User: What chemical problem does a binder face on the integron-associated effector binding protein domain-containing protein from Bacilli? I am starting from a 63-residue minibinder.

Target: MSVYTLEEKDAFTVLGFGTELTSNYTDYMGIAKEKADFWAKVTTDGTLEKLKALADDSFVFAVNEAYDNKMMYYVGVLTNETLPDATRVIQFPKGTYVVVKGDAATAEELKDTLTSLAFGQALVEEQNYEYVGGPNAAVEMGTHDGKFFGEMWIPVVEK

Starting binder: MSEPRKRVLAIIARYMPDATREFKARASDGELLALLGALEIGISGGISPEEIIRDALERLRRR

This is the structural model for those sequences.
């Protein structure tokens, strides 16, 4: 069974609150701390609840985007609504996506599982499509039997 | 040894097999999990996985 699929998706928008990741990507502890601090902020200051109130579904998106020469990290939801204080309406293009599915005991382990399968295996093994930029997302989709489940979505183009 | 550690070591073995023994012997679980985050961010920023792992190896060797 393949670790990933290639799926066609219509264009969609994610309403995101975000932060710039300012640590060098080689500074593992700095990046991890920035992400953890941002998640703590949005879960405790009402931001995540405000996003969920607007969401079209129960999905929560963690989005990476290289934008304006910055590495941006967003927490967001699928919606066509806007908020004046949101950081960005993130445009995901219509097209082909590498999709990795996973589950784990915690949301953090879920993200680790999805990241390792997508960036460590699927993108390496895929011979006909490549990731050339644009937003990618880890999507927390829910819980089942005490486990978190979700997907990694990476837009790709034919080589 | 935790399952996440095993997964990160497998990624290193796939991208840069010559480094795997050294990471296995020297890297903490936290350092390996942090490398996973660096792969996500670095690849999203256009950096090759081999370069990301090489940078992590250099940092491991300096401490």
């Amino acid at each position: 069974m393949s670790v990933y699929t290639l799926e066609e998706k219509d264009a969609f928008t994610v309403l995101g609150f975000g932060t710039e990741l300012t640590s060098n990507y080689t500074d593992y502890m700095g990046i991890a701390k920035e992400k953890a601090d941002f998640w703590a902020k949005v879960t405790t200051d009402g931001t995540l609840e405000k996003l969920k109130a607007l969401a079209d579904d129960s999905f929560v998106f963690a989005v990476n985007e290289a934008y304006d020469n910055k590495m941006m990290y967003y927490v967001g939801v699928l919606t066509n609504e806007t908020l004046p204080d949101a950081t960005r309406v993130i445009q995901f293009p219509k097209g082909t996506y590498v999709v990795v599915k996973g589950d784990a005991a915690t949301a953090e382990e879920l993200k680790d599982t999805l990241t390792s399968l997508a960036f460590g295996q699927a993108l390496v093994e895929e011979q006909n499509y490549e990731y050339v930029g644009g937003p990618n997302a880890a999507v927390e989709m829910g819980t089942h039997d005490g486990k978190f489940f979700g997907e990694m979505w990476i837009p790709v183009v034919e080589k | 040894m935790s399952e996440p550690r095993k997964r990160v070591l497998a990624i290193i073995a796939r991208y840069m097999p010559d480094a795997t023994r050294e990471f296995k012997a020297r890297a903490s679980d936290g350092e390996l999990l942090a490398l996973l985050g660096a792969l996500e961010i670095g690849i999203s920023g256009g950096i090759s996985p081999e370069e990301i792992i090489r940078d992590a190896l250099e940092r491991l060797r300096r401490r």

Expert: The site mixes aromatic and aliphatic side chains with polar and charged ones, so a binder must cover greasy surface without stranding groups that need water or a partner. The starting design offers mainly helix 3, flanked by helices 1 and 4. All structures and outcomes here are computed, not measured, and may be mistaken.

User: What does L35A+E51L do?

Expert: It scores below the starting design, our incumbent, and has no reliable pose. Binder Leu35 in helix 3 had no lasting target contact, and Glu51 in helix 4 only grazed target Tyr25, so contacts explain little.

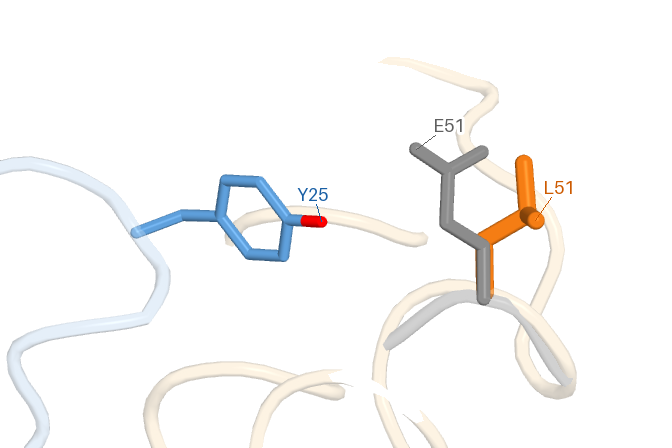
E51L near target Tyr25, overlaid on the earlier pose, with the old side chain gray, the new one orange and target residues blue. Each close-up shows one of several predicted models, with close polar atoms joined by dashes; the description keeps to bonds found in a majority of the models.

User: And L9V+L35M+G42Y?

Expert: Predicted binding is weaker, again without a trustworthy pose. Binder Leu9 in helix 1 and Leu35 made no regular target contact. Gly42 in helix 3 skimmed target Tyr25, where a ring may lack room.

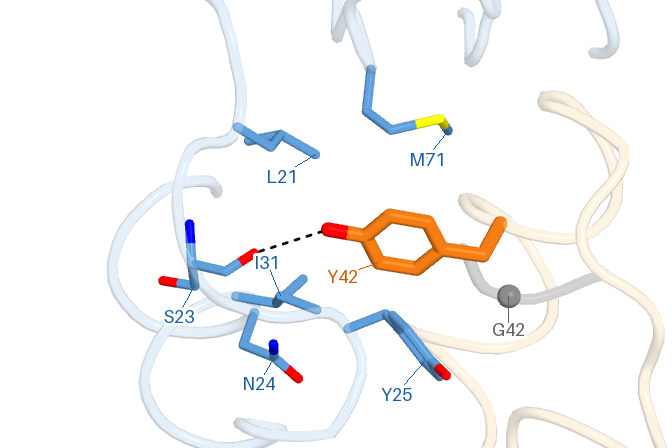
G42Y with target Tyr25, Ile31 and Met71.

User: How about R14L+I41L+D55S?

Expert: The calculation disfavors it and leaves its placement uncertain. Binder Arg14 in helix 1 lay against target Val124, Ile41 in helix 3 against target Tyr25, Ile31 and Met71, and Asp55 in helix 4 hydrogen-bonded to Tyr25. Any of these edits could be responsible.

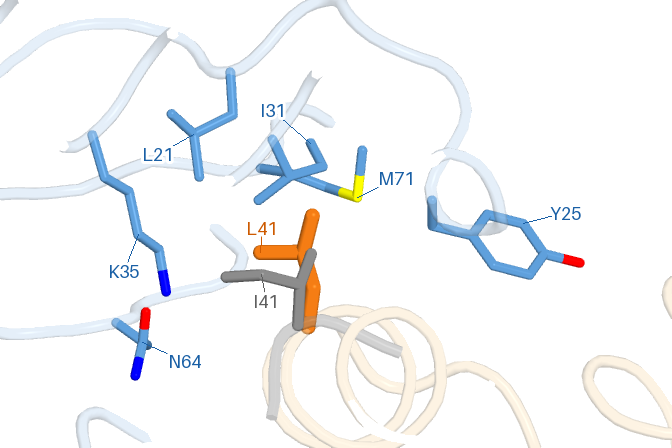
I41L with target Tyr25, Ile31 and Met71.

User: What happens with I11F+G37F?

Expert: This mutant scores far above the start and becomes the incumbent. Binder Gly37 in helix 3 had no stable contact, whereas Phe37 reaches target Tyr28, Asp112 and Thr115. In helix 1, position 11 trades target Gly120 for Val124. The ring at 37 plausibly fills vacant space, though the edits share the credit.

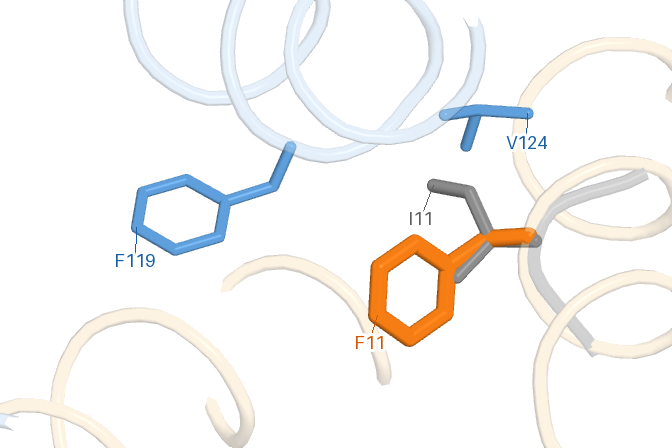
I11F with target Phe119 and Val124, the old binder overlaid on the new pose.

User: From there, E40V+A56I?

Expert: Predicted binding is much weaker. Binder Glu40 in helix 3 formed a salt bridge with target Lys35 and hydrogen bonds to Thr115 and, through backbone, Asn136. Valine touches target Thr115, Ser116 and Phe119 but loses those bonds, the likely cost. In helix 4, Ile56 meets target Thr26 more fully than alanine did.

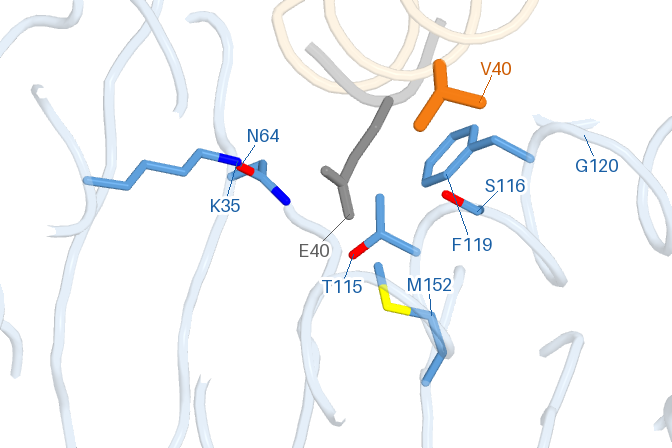
E40V with target Lys35, Thr115 and Phe119.

User: What about A10M+F37E?

Expert: It is expected to be a weaker binder. Binder Glu37 gains a salt bridge to target Lys35, but gives up the ring's contacts with Tyr28 and Thr115 and sits near Asp112, which probably repels it. Position 10 in helix 1 only brushes the target before and after.

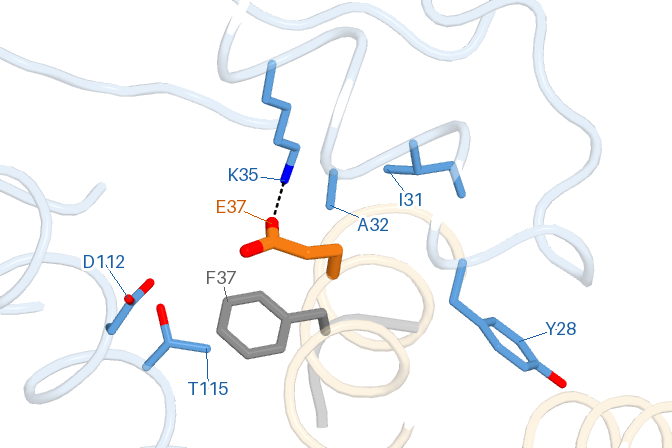
F37E with target Tyr28, Lys35 and Asp112.

User: And Y15R+F37L+A38V?

Expert: That scores far below the incumbent. Binder Leu37 keeps target Tyr28 but misses Asp112 and Thr115, suggesting that leucine covers less than the ring. Next door, Val38 retains alanine's contacts with target Tyr25 and Thr26. Position 15 in helix 1 has no persistent contact either way.

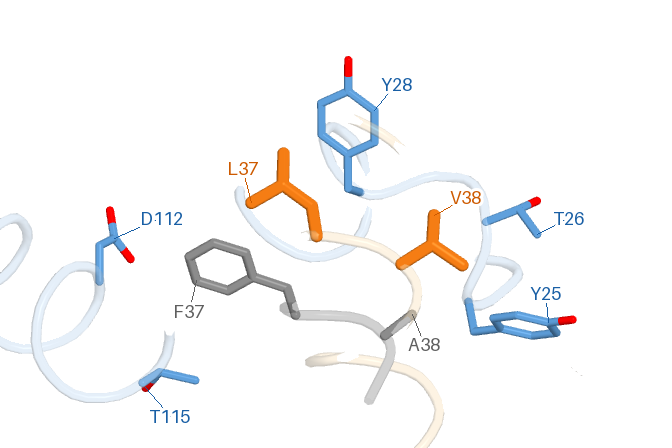
A38V and F37L with target Tyr25, Thr26 and Tyr28.

User: How does I52E+D55V fare?

Expert: It is strongly disfavored by the calculation, with no dependable pose. Both helix 4 residues rested against target Tyr25, Asp55 also hydrogen-bonding to it. Charging the greasy partner while removing the polar one plausibly mismatches both the tyrosine's ring and its hydroxyl.

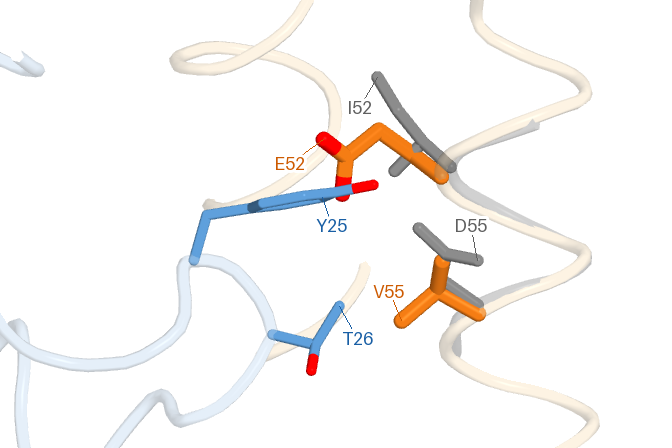
D55V and I52E near target Tyr25 and Thr26, overlaid on the earlier pose.

User: What of G46A+I47Y?

Expert: A much weaker binder is expected, and its pose is unresolved. In the binder's loop after helix 3, Gly46 grazed target Val132 and Gly133, while Ile47 leaned on target Tyr25. Glycine allows backbone angles that alanine resists, so the loop may be strained.

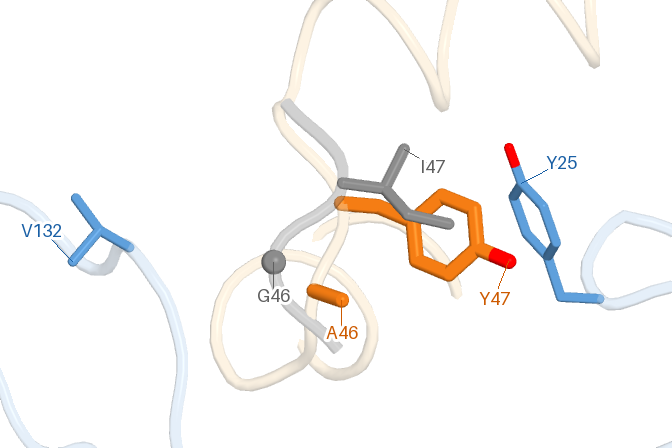
I47Y and G46A near target Tyr25 and Val132, overlaid on the earlier pose.

User: And F11L+I43M+I47Y?

Expert: Predicted binding is stronger, making this the incumbent. Binder Leu11 touches target Gly120 as well as Val124. In helix 3, flexible Met43 keeps target Tyr131 and exchanges Val132 for Phe119, perhaps fitting better among the rings. Tyr47 loses steady contact with target Tyr25. No edit is isolated, but tyrosine is tolerated here, which casts suspicion on G46A in the previous mutant.

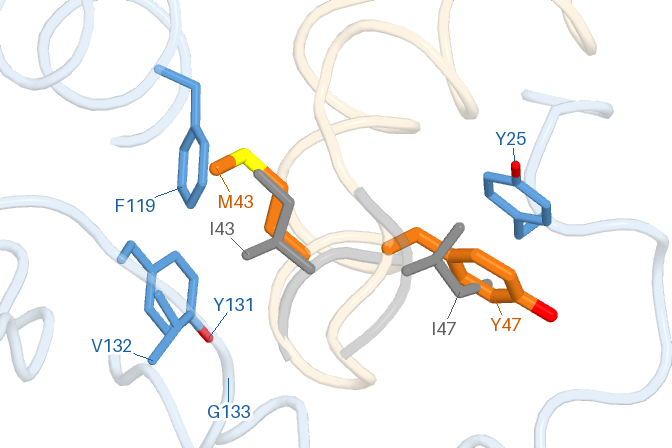
I43M and I47Y with target Tyr25, Phe119 and Tyr131.

User: What does R14P+F37V+E40T give?

Expert: It scores well below the incumbent, and the pose shifts. Binder Pro14 loses target Val124, Val37 loses all the ring's contacts, and Thr40 keeps only target Phe119. Proline may also distort helix 1.

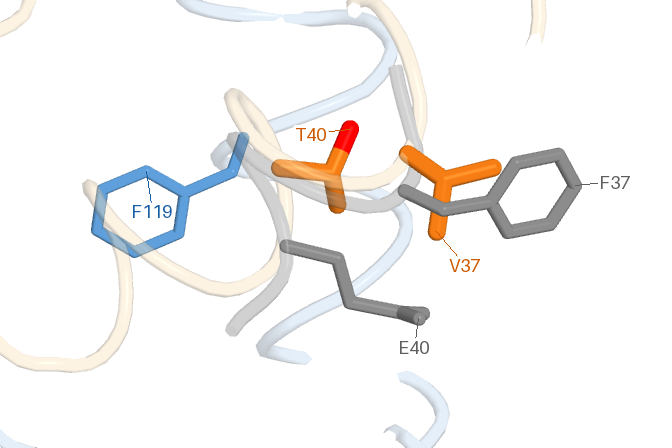
E40T and F37V with target Phe119, the old binder overlaid on the new pose.

User: How about L11E+R59K?

Expert: The calculation heavily disfavors it. Binder Glu11 loses target Gly120 and puts a charge against nonpolar Val124. In helix 4, Arg59 lay along target Thr26 and formed a salt bridge with Asp27, while the shorter lysine only skims Thr26. Either change could hurt.

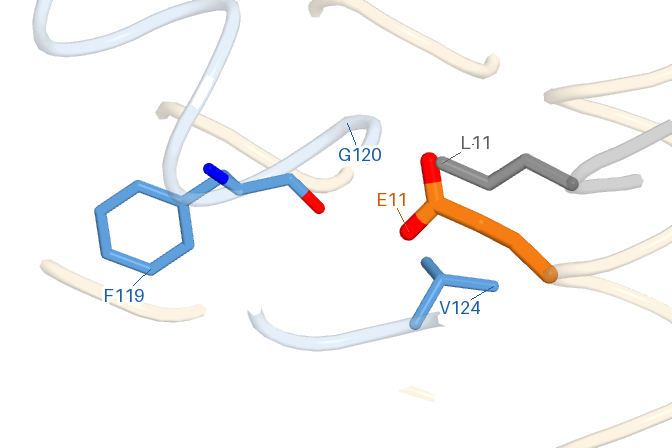
L11E with target Phe119, Gly120 and Val124.

User: And R7M+E40M?

Expert: Predicted binding is far weaker, with a displaced pose. Position 7 in binder helix 1 still touches target Gly120, but Met40 meets only target Ser116. Methionine has length without a carboxylate, so the lost salt bridge and hydrogen bonds are the likelier cause.

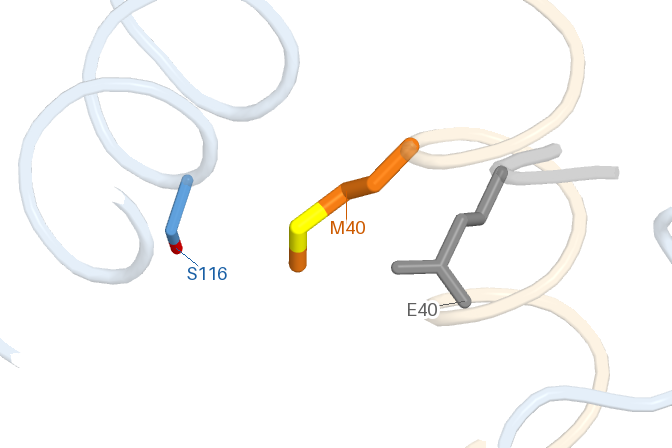
E40M with target Ser116, the old binder overlaid on the new pose.

User: What happens with L11V+I41V?

Expert: The calculation favors it, and both valines carry forward. Binder Val11 still touches target Gly120 and Val124. Val41 keeps target Met71 but loses Tyr25 and Ile31, while binder Ser44 gains target Asn64. Smaller side chains may ease the fit, though the contacts do not clearly explain the gain.

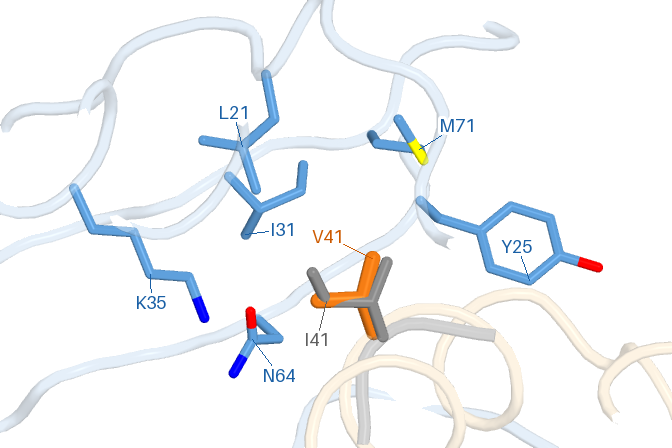
I41V with target Tyr25, Ile31 and Met71.

User: Then A34M+I52M?

Expert: It is expected to be a far weaker binder. Met34 in binder helix 3 still meets target Tyr28, and Met52 still meets Tyr25. However, binder Phe37 loses Tyr28, so the larger residue at 34 may crowd it out.

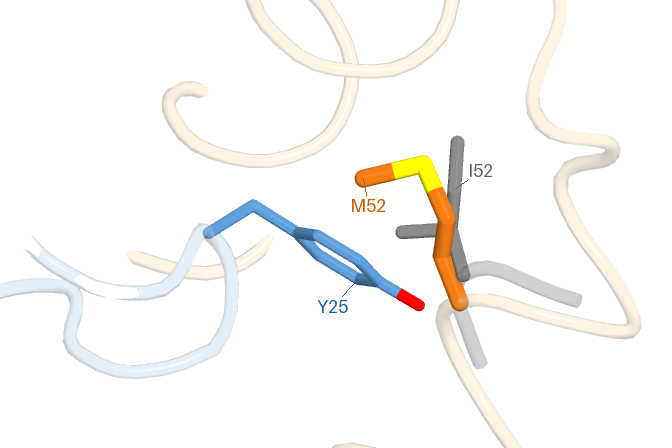
I52M with target Tyr25.

User: What about L39H+M43L?

Expert: This mutant scores far below the incumbent. Both helix 3 positions still touch target Phe119, and Leu43 keeps Tyr131, so their contacts offer little explanation. Histidine's polarity or leucine's branching may suit these rings poorly.

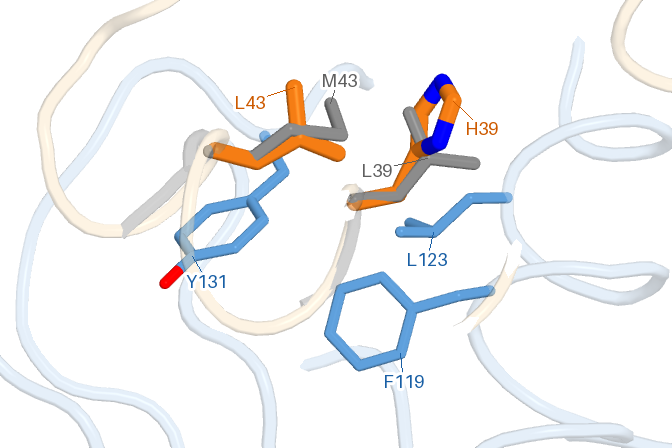
M43L and L39H with target Phe119, Leu123 and Tyr131.

User: And E40N+D55F+A56Y?

Expert: Predicted binding is weaker. Binder Asn40 hydrogen-bonds to target Asn136 but loses Lys35 and Thr115. Phe55 gives up the hydrogen bond to target Tyr25, while Tyr56 settles against Thr26. The added rings apparently cannot repay the lost polar pairings.

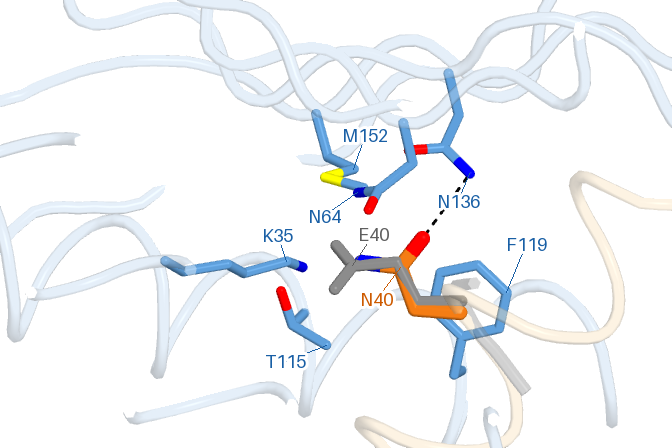
E40N with target Lys35, Thr115 and Asn136.

User: Which design is best overall?

Expert: The one carrying I11V+G37F+I41V+I43M+I47Y. It scores far above the start, with a confidently modelled interface.

Final binder: MSEPRKRVLAVIARYMPDATREFKARASDGELLALLFALEVGMSGGYSPEEIIRDALERLRRR

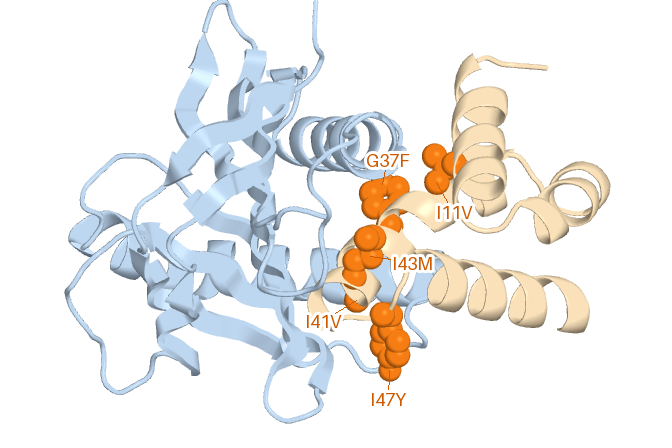
The final complex, with the target pale blue, the binder pale orange and side chains that differ from the start as orange spheres.

User: So what does this target want?

Expert: The predictions favor a binder whose helix 3 carries Glu40, pairing with target Lys35 and Thr115, and Phe37, spanning target Tyr28, Asp112 and Thr115. Every mutant replacing either scores lower, though always alongside other edits.

Around these, they favor nonpolar binder residues: Leu39 and Met43 against target Phe119, valine at 41 against Met71, and a compact side chain at 11 against Gly120 and Val124. Target Tyr25 is met by binder Ile52, Tyr47 in the final model, and a hydrogen bond from Asp55, while binder Arg59 pairs with target Asp27.

The predictions caution against acidic residues at binder positions 11, 37 and 52, extra bulk at 34, 38 and 42, and replacing Gly46. They also argue against trading the polar partners at 40 and 55 for more hydrophobic surface.